# Tuning a nanobody against a GyrI-like protein

The target is a GyrI-like domain-containing protein from Chitinophagaceae.

Target sequence: MQVKTMPPMTVLYYTTKTTFAGLEEIIGKVPQQLQNEANRLQLFISGPQYWFYFGADGKPDTEFTLEVALPVKGDVNQATGYQFKHLSPFKCVAATHEGGWDQLHLTYGKIIPWLFSQGMQMANDLECREMYVNVDFDEQENNLTEVLVGIK

Starting nanobody, numbered sequentially along the chain: QVQLVESGGGPVEAGGSLRLSCAASGRISPDIILAWFRQAPGKEREFLSVLRWIDGETSIADSVKGRFTMSRDPAKITVYLQMNGLKPEDTAVYYCAAYYVITSDGGGGHKLYADWGQGTQVTVSS

Backbone model:
């Protein structure tokens, strides 16, 4: 576990309203489309992608806002079918998750009791971020995902 | 969504004891995290204790360590807060909270949720 403040960054991002049922199509397309667009715009890709979830309640048919965000540097005033935004610093507790993404909940189960034991409070909006540091589609045990739980 | 019902509050004399219960129901994963908080009038909500359901591991806030103990009943998704040596400053509404993660199908992305009970009043007379 590590307490840190993620630096501010600019992202090229896709946003949509979706349900859990709709996520499979997005997962199959948008990550690569963002990378292709950043390359077309001659932007420097400065880190792994993040997924942000807003308004989900855990039910499969509830509509929520999804953002898929790619950190970039360069000329962000260019025309694009995607969007740019600047993310403010993000105060969090971080831990690395090794292995398959179906097990990511176990890493949250380590972070949350730990942050309480340290006298911390979670952010009011319960913001979390997941950085896909290493992705291996053939050997999911080789995946590395950094889990970031927002704190006050 | 997880539904939480607290019980066991009420009036108690200083030096006395109470046991609070929190029954959890609904969509429960084995990895659910259950916690006790309290809020006195005009004060911020204060963390008291947390229990990780899958292995029963607990942590207690320093302010109540030695007086309060958290435990569980594995046969039903229920956690307890045993409160001993109660003082007038322990007067508050006591809340149970559940933290859990729902994984999207197809991998990637998790959403952290928190659900809260309605609270139970504890009033400690001097």

Every structure and outcome here comes from computation, with nothing measured in an assay.

## 1. V101N

Q: Does V101N improve predicted recognition of the target?

A: No, predicted recognition worsens. V101, in the binder's CDR3 loop, rests against target Y108, and the mutant has no reliable pose. A polar amide probably suits that aromatic neighbour less well than valine's methyl groups do. Valine stays.

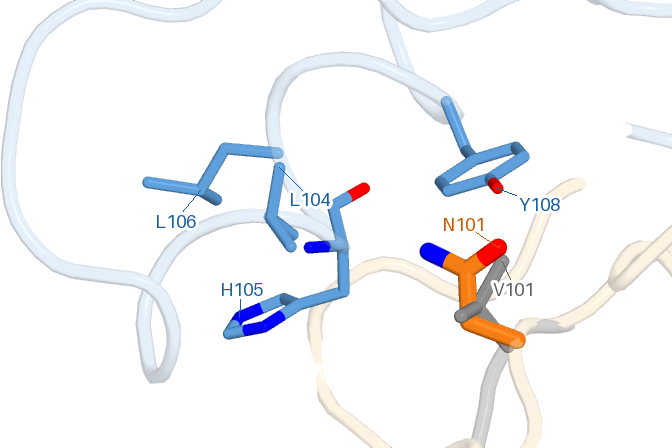
V101N overlaid on the earlier pose, with the old side chain gray, the new one orange, and target L104, H105, L106 and Y108 blue. In every panel, a dashed line is a polar contact in that particular model; the discussion ignores those that don't recur across predictions.

## 2. K111G

Q: Would K111G be expected to bind better or worse than the best design so far?

A: Worse, so lysine stays. Binder K111, in CDR3, only grazes target Y53 and D125, yet the mutant cannot be placed with confidence. Such light contacts do not explain the loss, though glycine may make the loop too flexible.

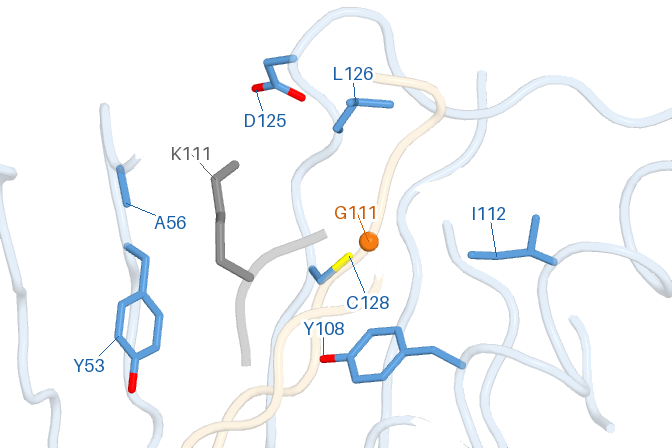
K111G overlaid on the earlier pose, near target Y53, A56 and D125.

## 3. A114V

Q: Is A114V predicted to gain or lose affinity?

A: It is predicted to gain, and is carried forward. Alanine at this CDR3 position hardly reaches target L126, while valine packs against it, plausibly burying more hydrophobic surface. Elsewhere, binder S59 meets target S117, and binder H110 picks up target W101 while losing its contact with target Y108 and a hydrogen bond to target E130.

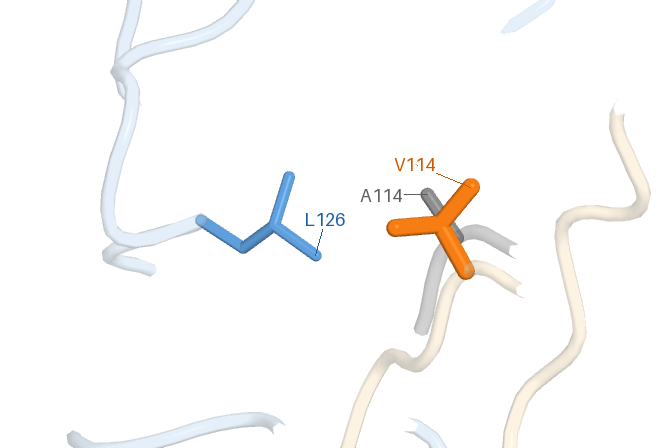
A114V beside target L126.

## 4. Y99S and L112Y

Q: Do Y99S and L112Y together improve modelled recognition?

A: No, it worsens sharply, and both are dropped. In CDR3, binder Y99 lies against target F116 and M122, and binder L112 against target I112 and C128. The mutant has no dependable pose. Serine may leave a gap and tyrosine may crowd this hydrophobic patch, but their effects cannot be separated.

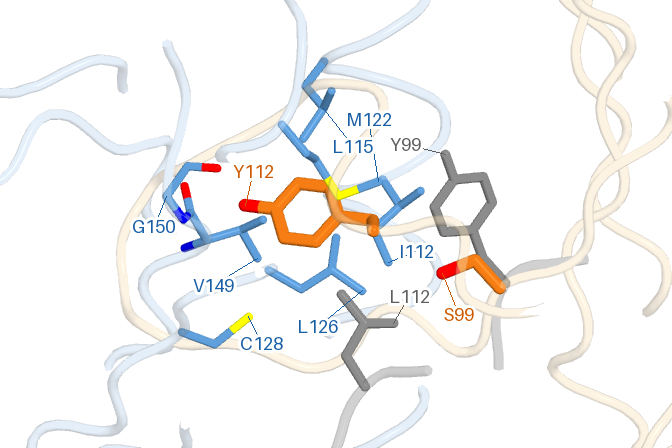
Y99S and L112Y overlaid on the earlier pose, near target I112, M122 and C128.

## 5. I33P and L112T

Q: Would I33P with L112T be expected to bind better or worse?

A: Far worse, so neither is kept. Binder I33, in CDR1, touches target G109, I112 and P113, adjoining the patch under binder L112. No convincing complex emerges for the mutant. Proline could distort the backbone, and threonine offers less hydrophobic surface than leucine; either could be responsible.

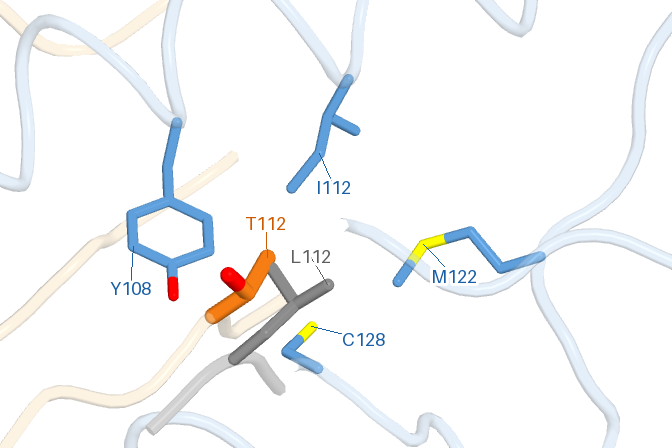
L112T among target Y108, I112, M122 and C128.

## 6. Y99F and G108Y

Q: Is Y99F with G108Y predicted to gain or lose affinity?

A: It is predicted to gain, and both CDR3 substitutions are kept. Binder F99 retains target F116 and M122 and adds target I112. Where glycine made only glancing contacts, binder Y108 packs against target L23, E24, W101 and F137. It also hydrogen-bonds to target E24 and, through its backbone, target Y53. Shedding a hydroxyl in a greasy patch and filling spare room could both help.

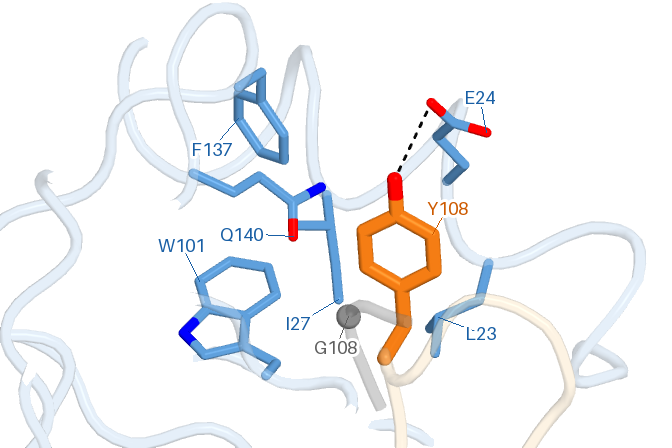
G108Y among target L23, E24, W101 and F137.

## 7. I102V and K111Q

Q: Do I102V and K111Q improve predicted recognition?

A: No, it is about the same, and neither is adopted. At CDR3 position 102, valine reaches target G58 just as isoleucine does. Binder Q111 skims target Y53 and A56, where lysine skimmed only A56, so little changes at the interface.

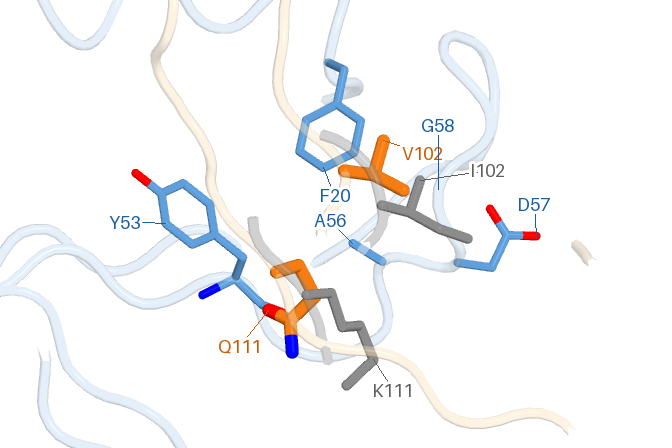
I102V and K111Q near target Y53, A56 and G58.

## 8. K111Q

Q: Would K111Q alone be expected to bind better or worse?

A: Neither; it comes out about level, and lysine stays. The side chain trades a faint contact with target A56 for one with target Y53, and binder Y108 loses its hydrogen bond to target E24. The positive charge appears dispensable, so the earlier glycine result probably has another cause.

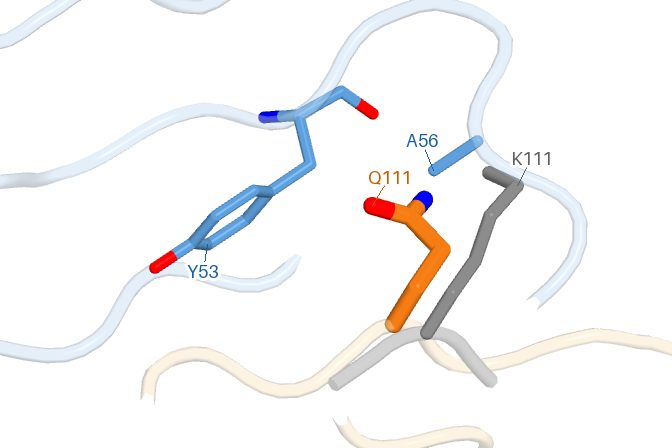
K111Q beside target Y53 and A56.

## 9. S104G and G109P

Q: Is S104G with G109P predicted to gain or lose affinity?

A: It is predicted to lose, and both CDR3 substitutions are discarded. Binder S104 packs against target F20, which glycine scarcely reaches. Binder P109, like the glycine it replaces, only brushes target F20 and Y53, and binder Y108 loses its hydrogen bond to target E24. Lost packing or an altered loop shape could account for the drop.

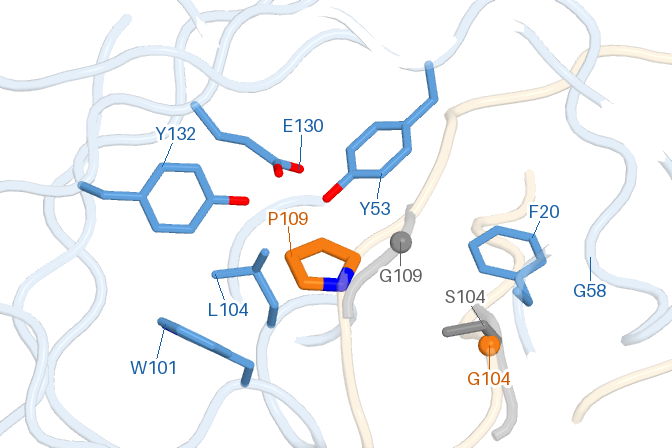
S104G and G109P near target F20, Y53 and W101.

## 10. G109V and K111Q

Q: Do G109V and K111Q improve modelled recognition?

A: Yes, and both join the best design so far. Two loosely engaged positions now make firm contact. Binder V109 nestles against target F20, Y53 and F64, while binder Q111 packs against target Y53 and A56 and hydrogen-bonds to their backbones. Since K111Q alone is neutral, valine seems to make the difference, by filling the aromatic pocket and perhaps by positioning the glutamine.

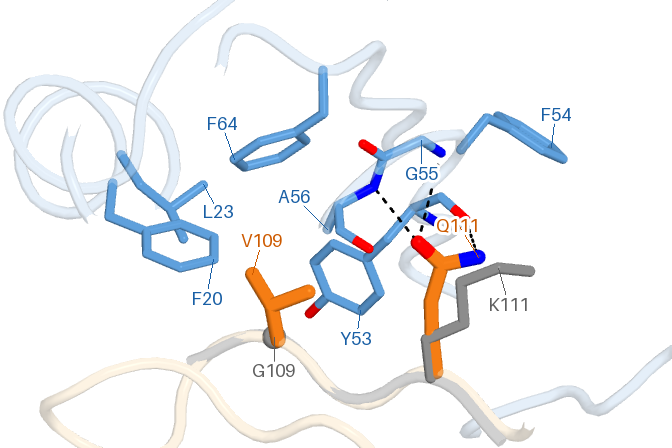
G109V and K111Q among target F20, Y53, A56 and F64.

## 11. L112E

Q: Would L112E be expected to bind better or worse than the best design so far?

A: Far worse, so leucine stays. Binder L112 sits against target I112, M122 and C128, and the mutant finds no trustworthy pose. Burying a carboxylate among these nonpolar side chains probably strips away its water without offering a compensating partner.

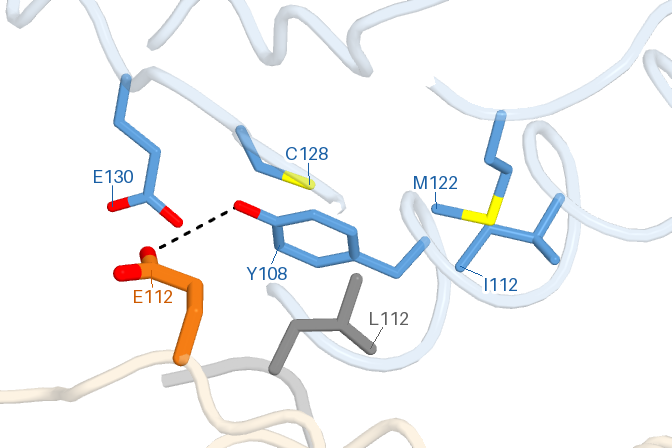
L112E near target I112, M122, C128 and E130.

## 12. F99T

Q: Is F99T predicted to gain or lose affinity?

A: It is predicted to lose heavily, and is dropped. Binder F99 spans target I112, F116 and M122; with threonine, the binder's placement becomes uncertain. Tyrosine and phenylalanine both fit here, while mutants carrying serine or threonine fare badly, suggesting that this patch needs a large ring.

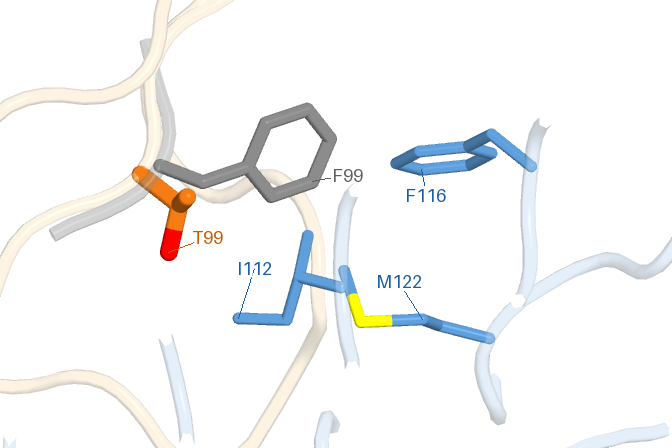
F99T overlaid on the earlier pose, beside target I112, F116 and M122.

## 13. S104N and Y113W

Q: Do S104N and Y113W improve predicted recognition?

A: No, it is essentially unaffected, and neither CDR3 substitution is kept. Binder N104 preserves serine's contact with target F20. Binder W113 gives up tyrosine's hydrogen bond to the backbone of target A56 and only grazes target A56 and L126. That bond does not appear essential.

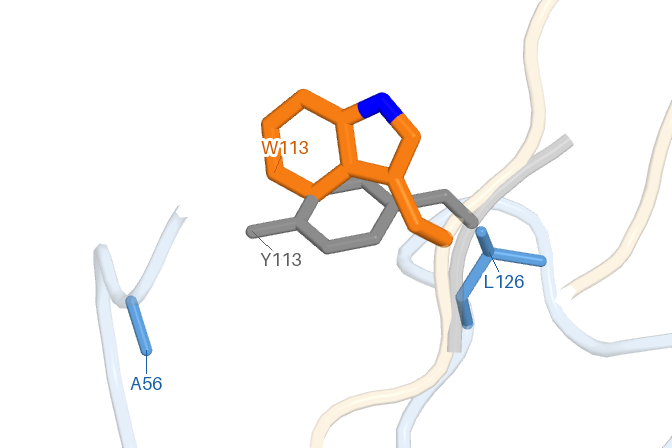
Y113W beside target A56 and L126.

## 14. I33V

Q: Would I33V be expected to bind better or worse?

A: Far better, and it is carried forward. Binder I33 contacts target G109, I112 and P113, whereas valine keeps only P113. Binder Q1 gains target G58 and K59, and binder S59 regains target S117. Binder R52 and Y108 each lose a hydrogen bond, and the latter also leaves target L23. The contacts alone do not explain so large a gain, but a shorter side chain may let the nanobody settle more comfortably against this helix.

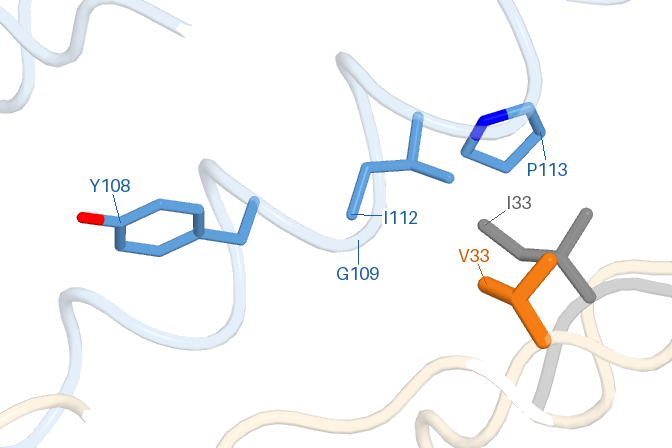
I33V beside target Y108, G109, I112 and P113.

## 15. H110Y

Q: Is H110Y predicted to gain or lose affinity?

A: It is predicted to lose a great deal, so histidine stays. Binder H110, in CDR3, packs against target W101, L104 and E130. It hydrogen-bonds to target E130 and the backbone of target W101, while its own backbone bonds to target Y53. Tyrosine merely brushes Y53, and the pose shifts. The longer side chain probably cannot fit this network.

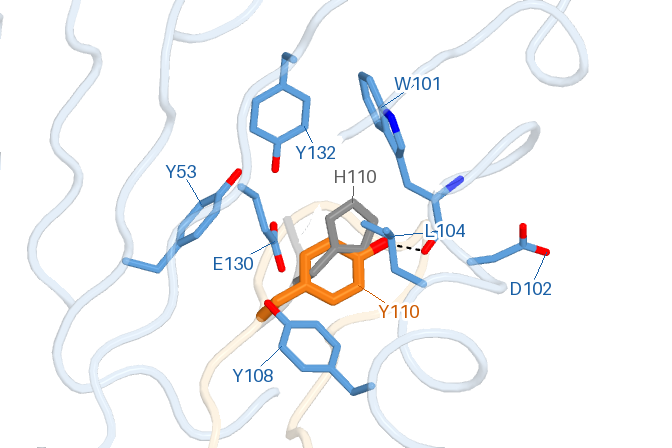
H110Y among target Y53, W101, L104 and E130.

## 16. D31N and Y100P

Q: Do D31N and Y100P improve modelled recognition?

A: No, it worsens greatly, and both are dropped. Binder D31, in CDR1, rests on target L106, while binder Y100, in CDR3, hardly meets target G58. The mutant has no reliable pose. Proline may disrupt the backbone next to binder F99, though losing aspartate's charge could also matter.

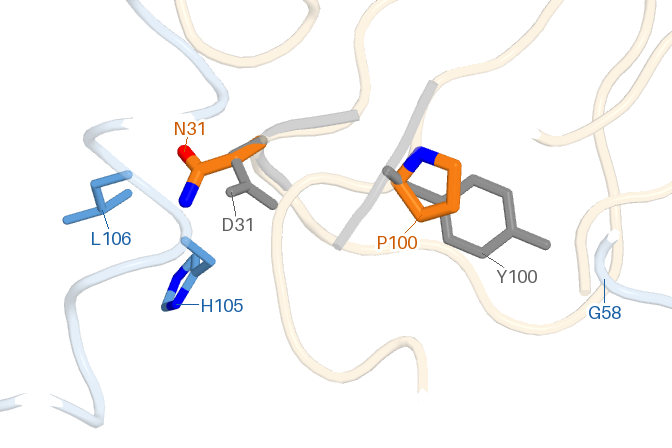
D31N and Y100P overlaid on the earlier pose, near target G58, H105 and L106.

## 17. S104N

Q: Would S104N alone be expected to bind better or worse?

A: Neither; it is about the same, and serine stays. Both small polar side chains touch target F20 and E24 and hydrogen-bond to E24. Nearby backbone hydrogen bonds rearrange and binder V109 loses target F64, with no evident net effect.

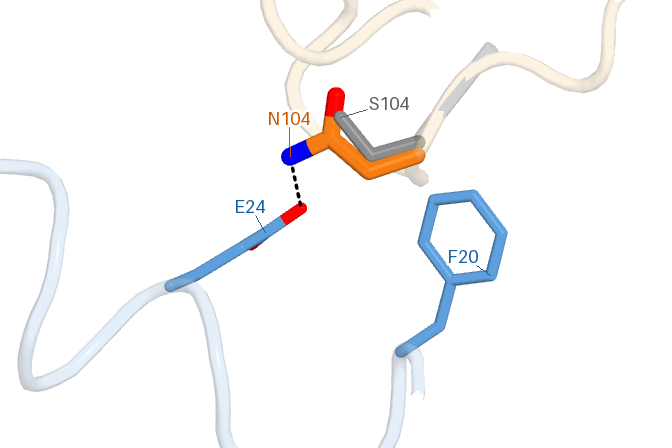
S104N beside target F20 and E24.

## 18. V33I and D115N

Q: Is V33I with D115N predicted to gain or lose affinity?

A: It is predicted to lose heavily, and neither is kept. Binder I33 again presses on target G109 and I112 as well as P113, and binder Q1 loses target G58 and K59. In CDR3, binder D115 hydrogen-bonds to the backbone of target G58, whereas asparagine makes no lasting contact. Undoing I33V is a likely contributor, but the share due to D115N is unknown.

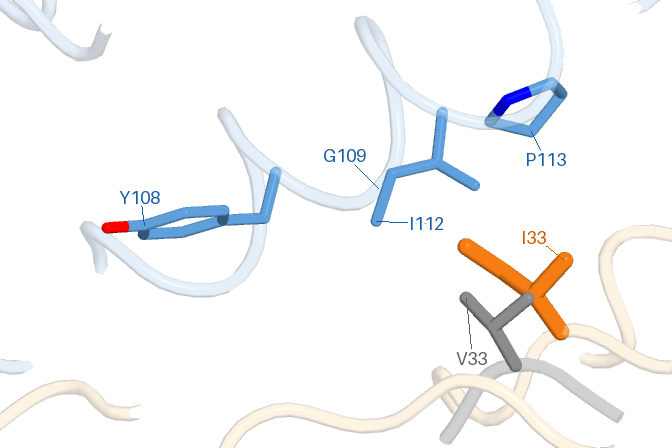
V33I beside target Y108, G109, I112 and P113.

## What this target wants

The best design overall carries I33V, Y99F, G108Y, G109V, K111Q and A114V. It has a confidently modelled interface and is predicted to bind far better than the starting nanobody.

Final sequence: QVQLVESGGGPVEAGGSLRLSCAASGRISPDIVLAWFRQAPGKEREFLSVLRWIDGETSIADSVKGRFTMSRDPAKITVYLQMNGLKPEDTAVYYCAAFYVITSDGGYVHQLYVDWGQGTQVTVSS

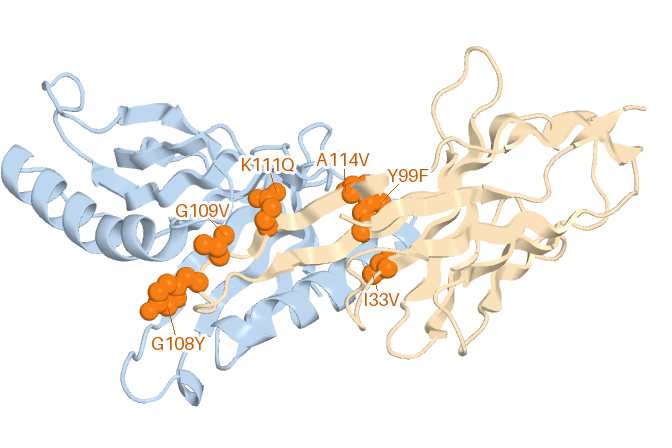
The final complex, with the target pale blue, the binder pale orange and the substituted side chains as orange spheres.

The predictions favor hydrophobic cover for the surface around target I112, P113, F116 and M122. On the binder, that means an aromatic ring at 99, leucine at 112 and a compact valine at 33, supported by framework F37 and F47. Valines also suit binder positions 101 and 114, facing target Y108 and L126 respectively.

In the middle of CDR3, they favor tyrosine at 108 against target E24 and W101, valine at 109 against target F20 and F64, and histidine at 110 bonding to target E130. Alongside that valine, glutamine at 111 can bond to the target's backbone. Binder positions 102, 104 and 113 appear to tolerate conservative substitutions.

The predictions argue against a negative charge at binder position 112, small polar side chains at 99 or 101, glycine at 111 and tyrosine at 110. Every mutant that introduces proline also fares worse, although each carries a second substitution that could share the blame.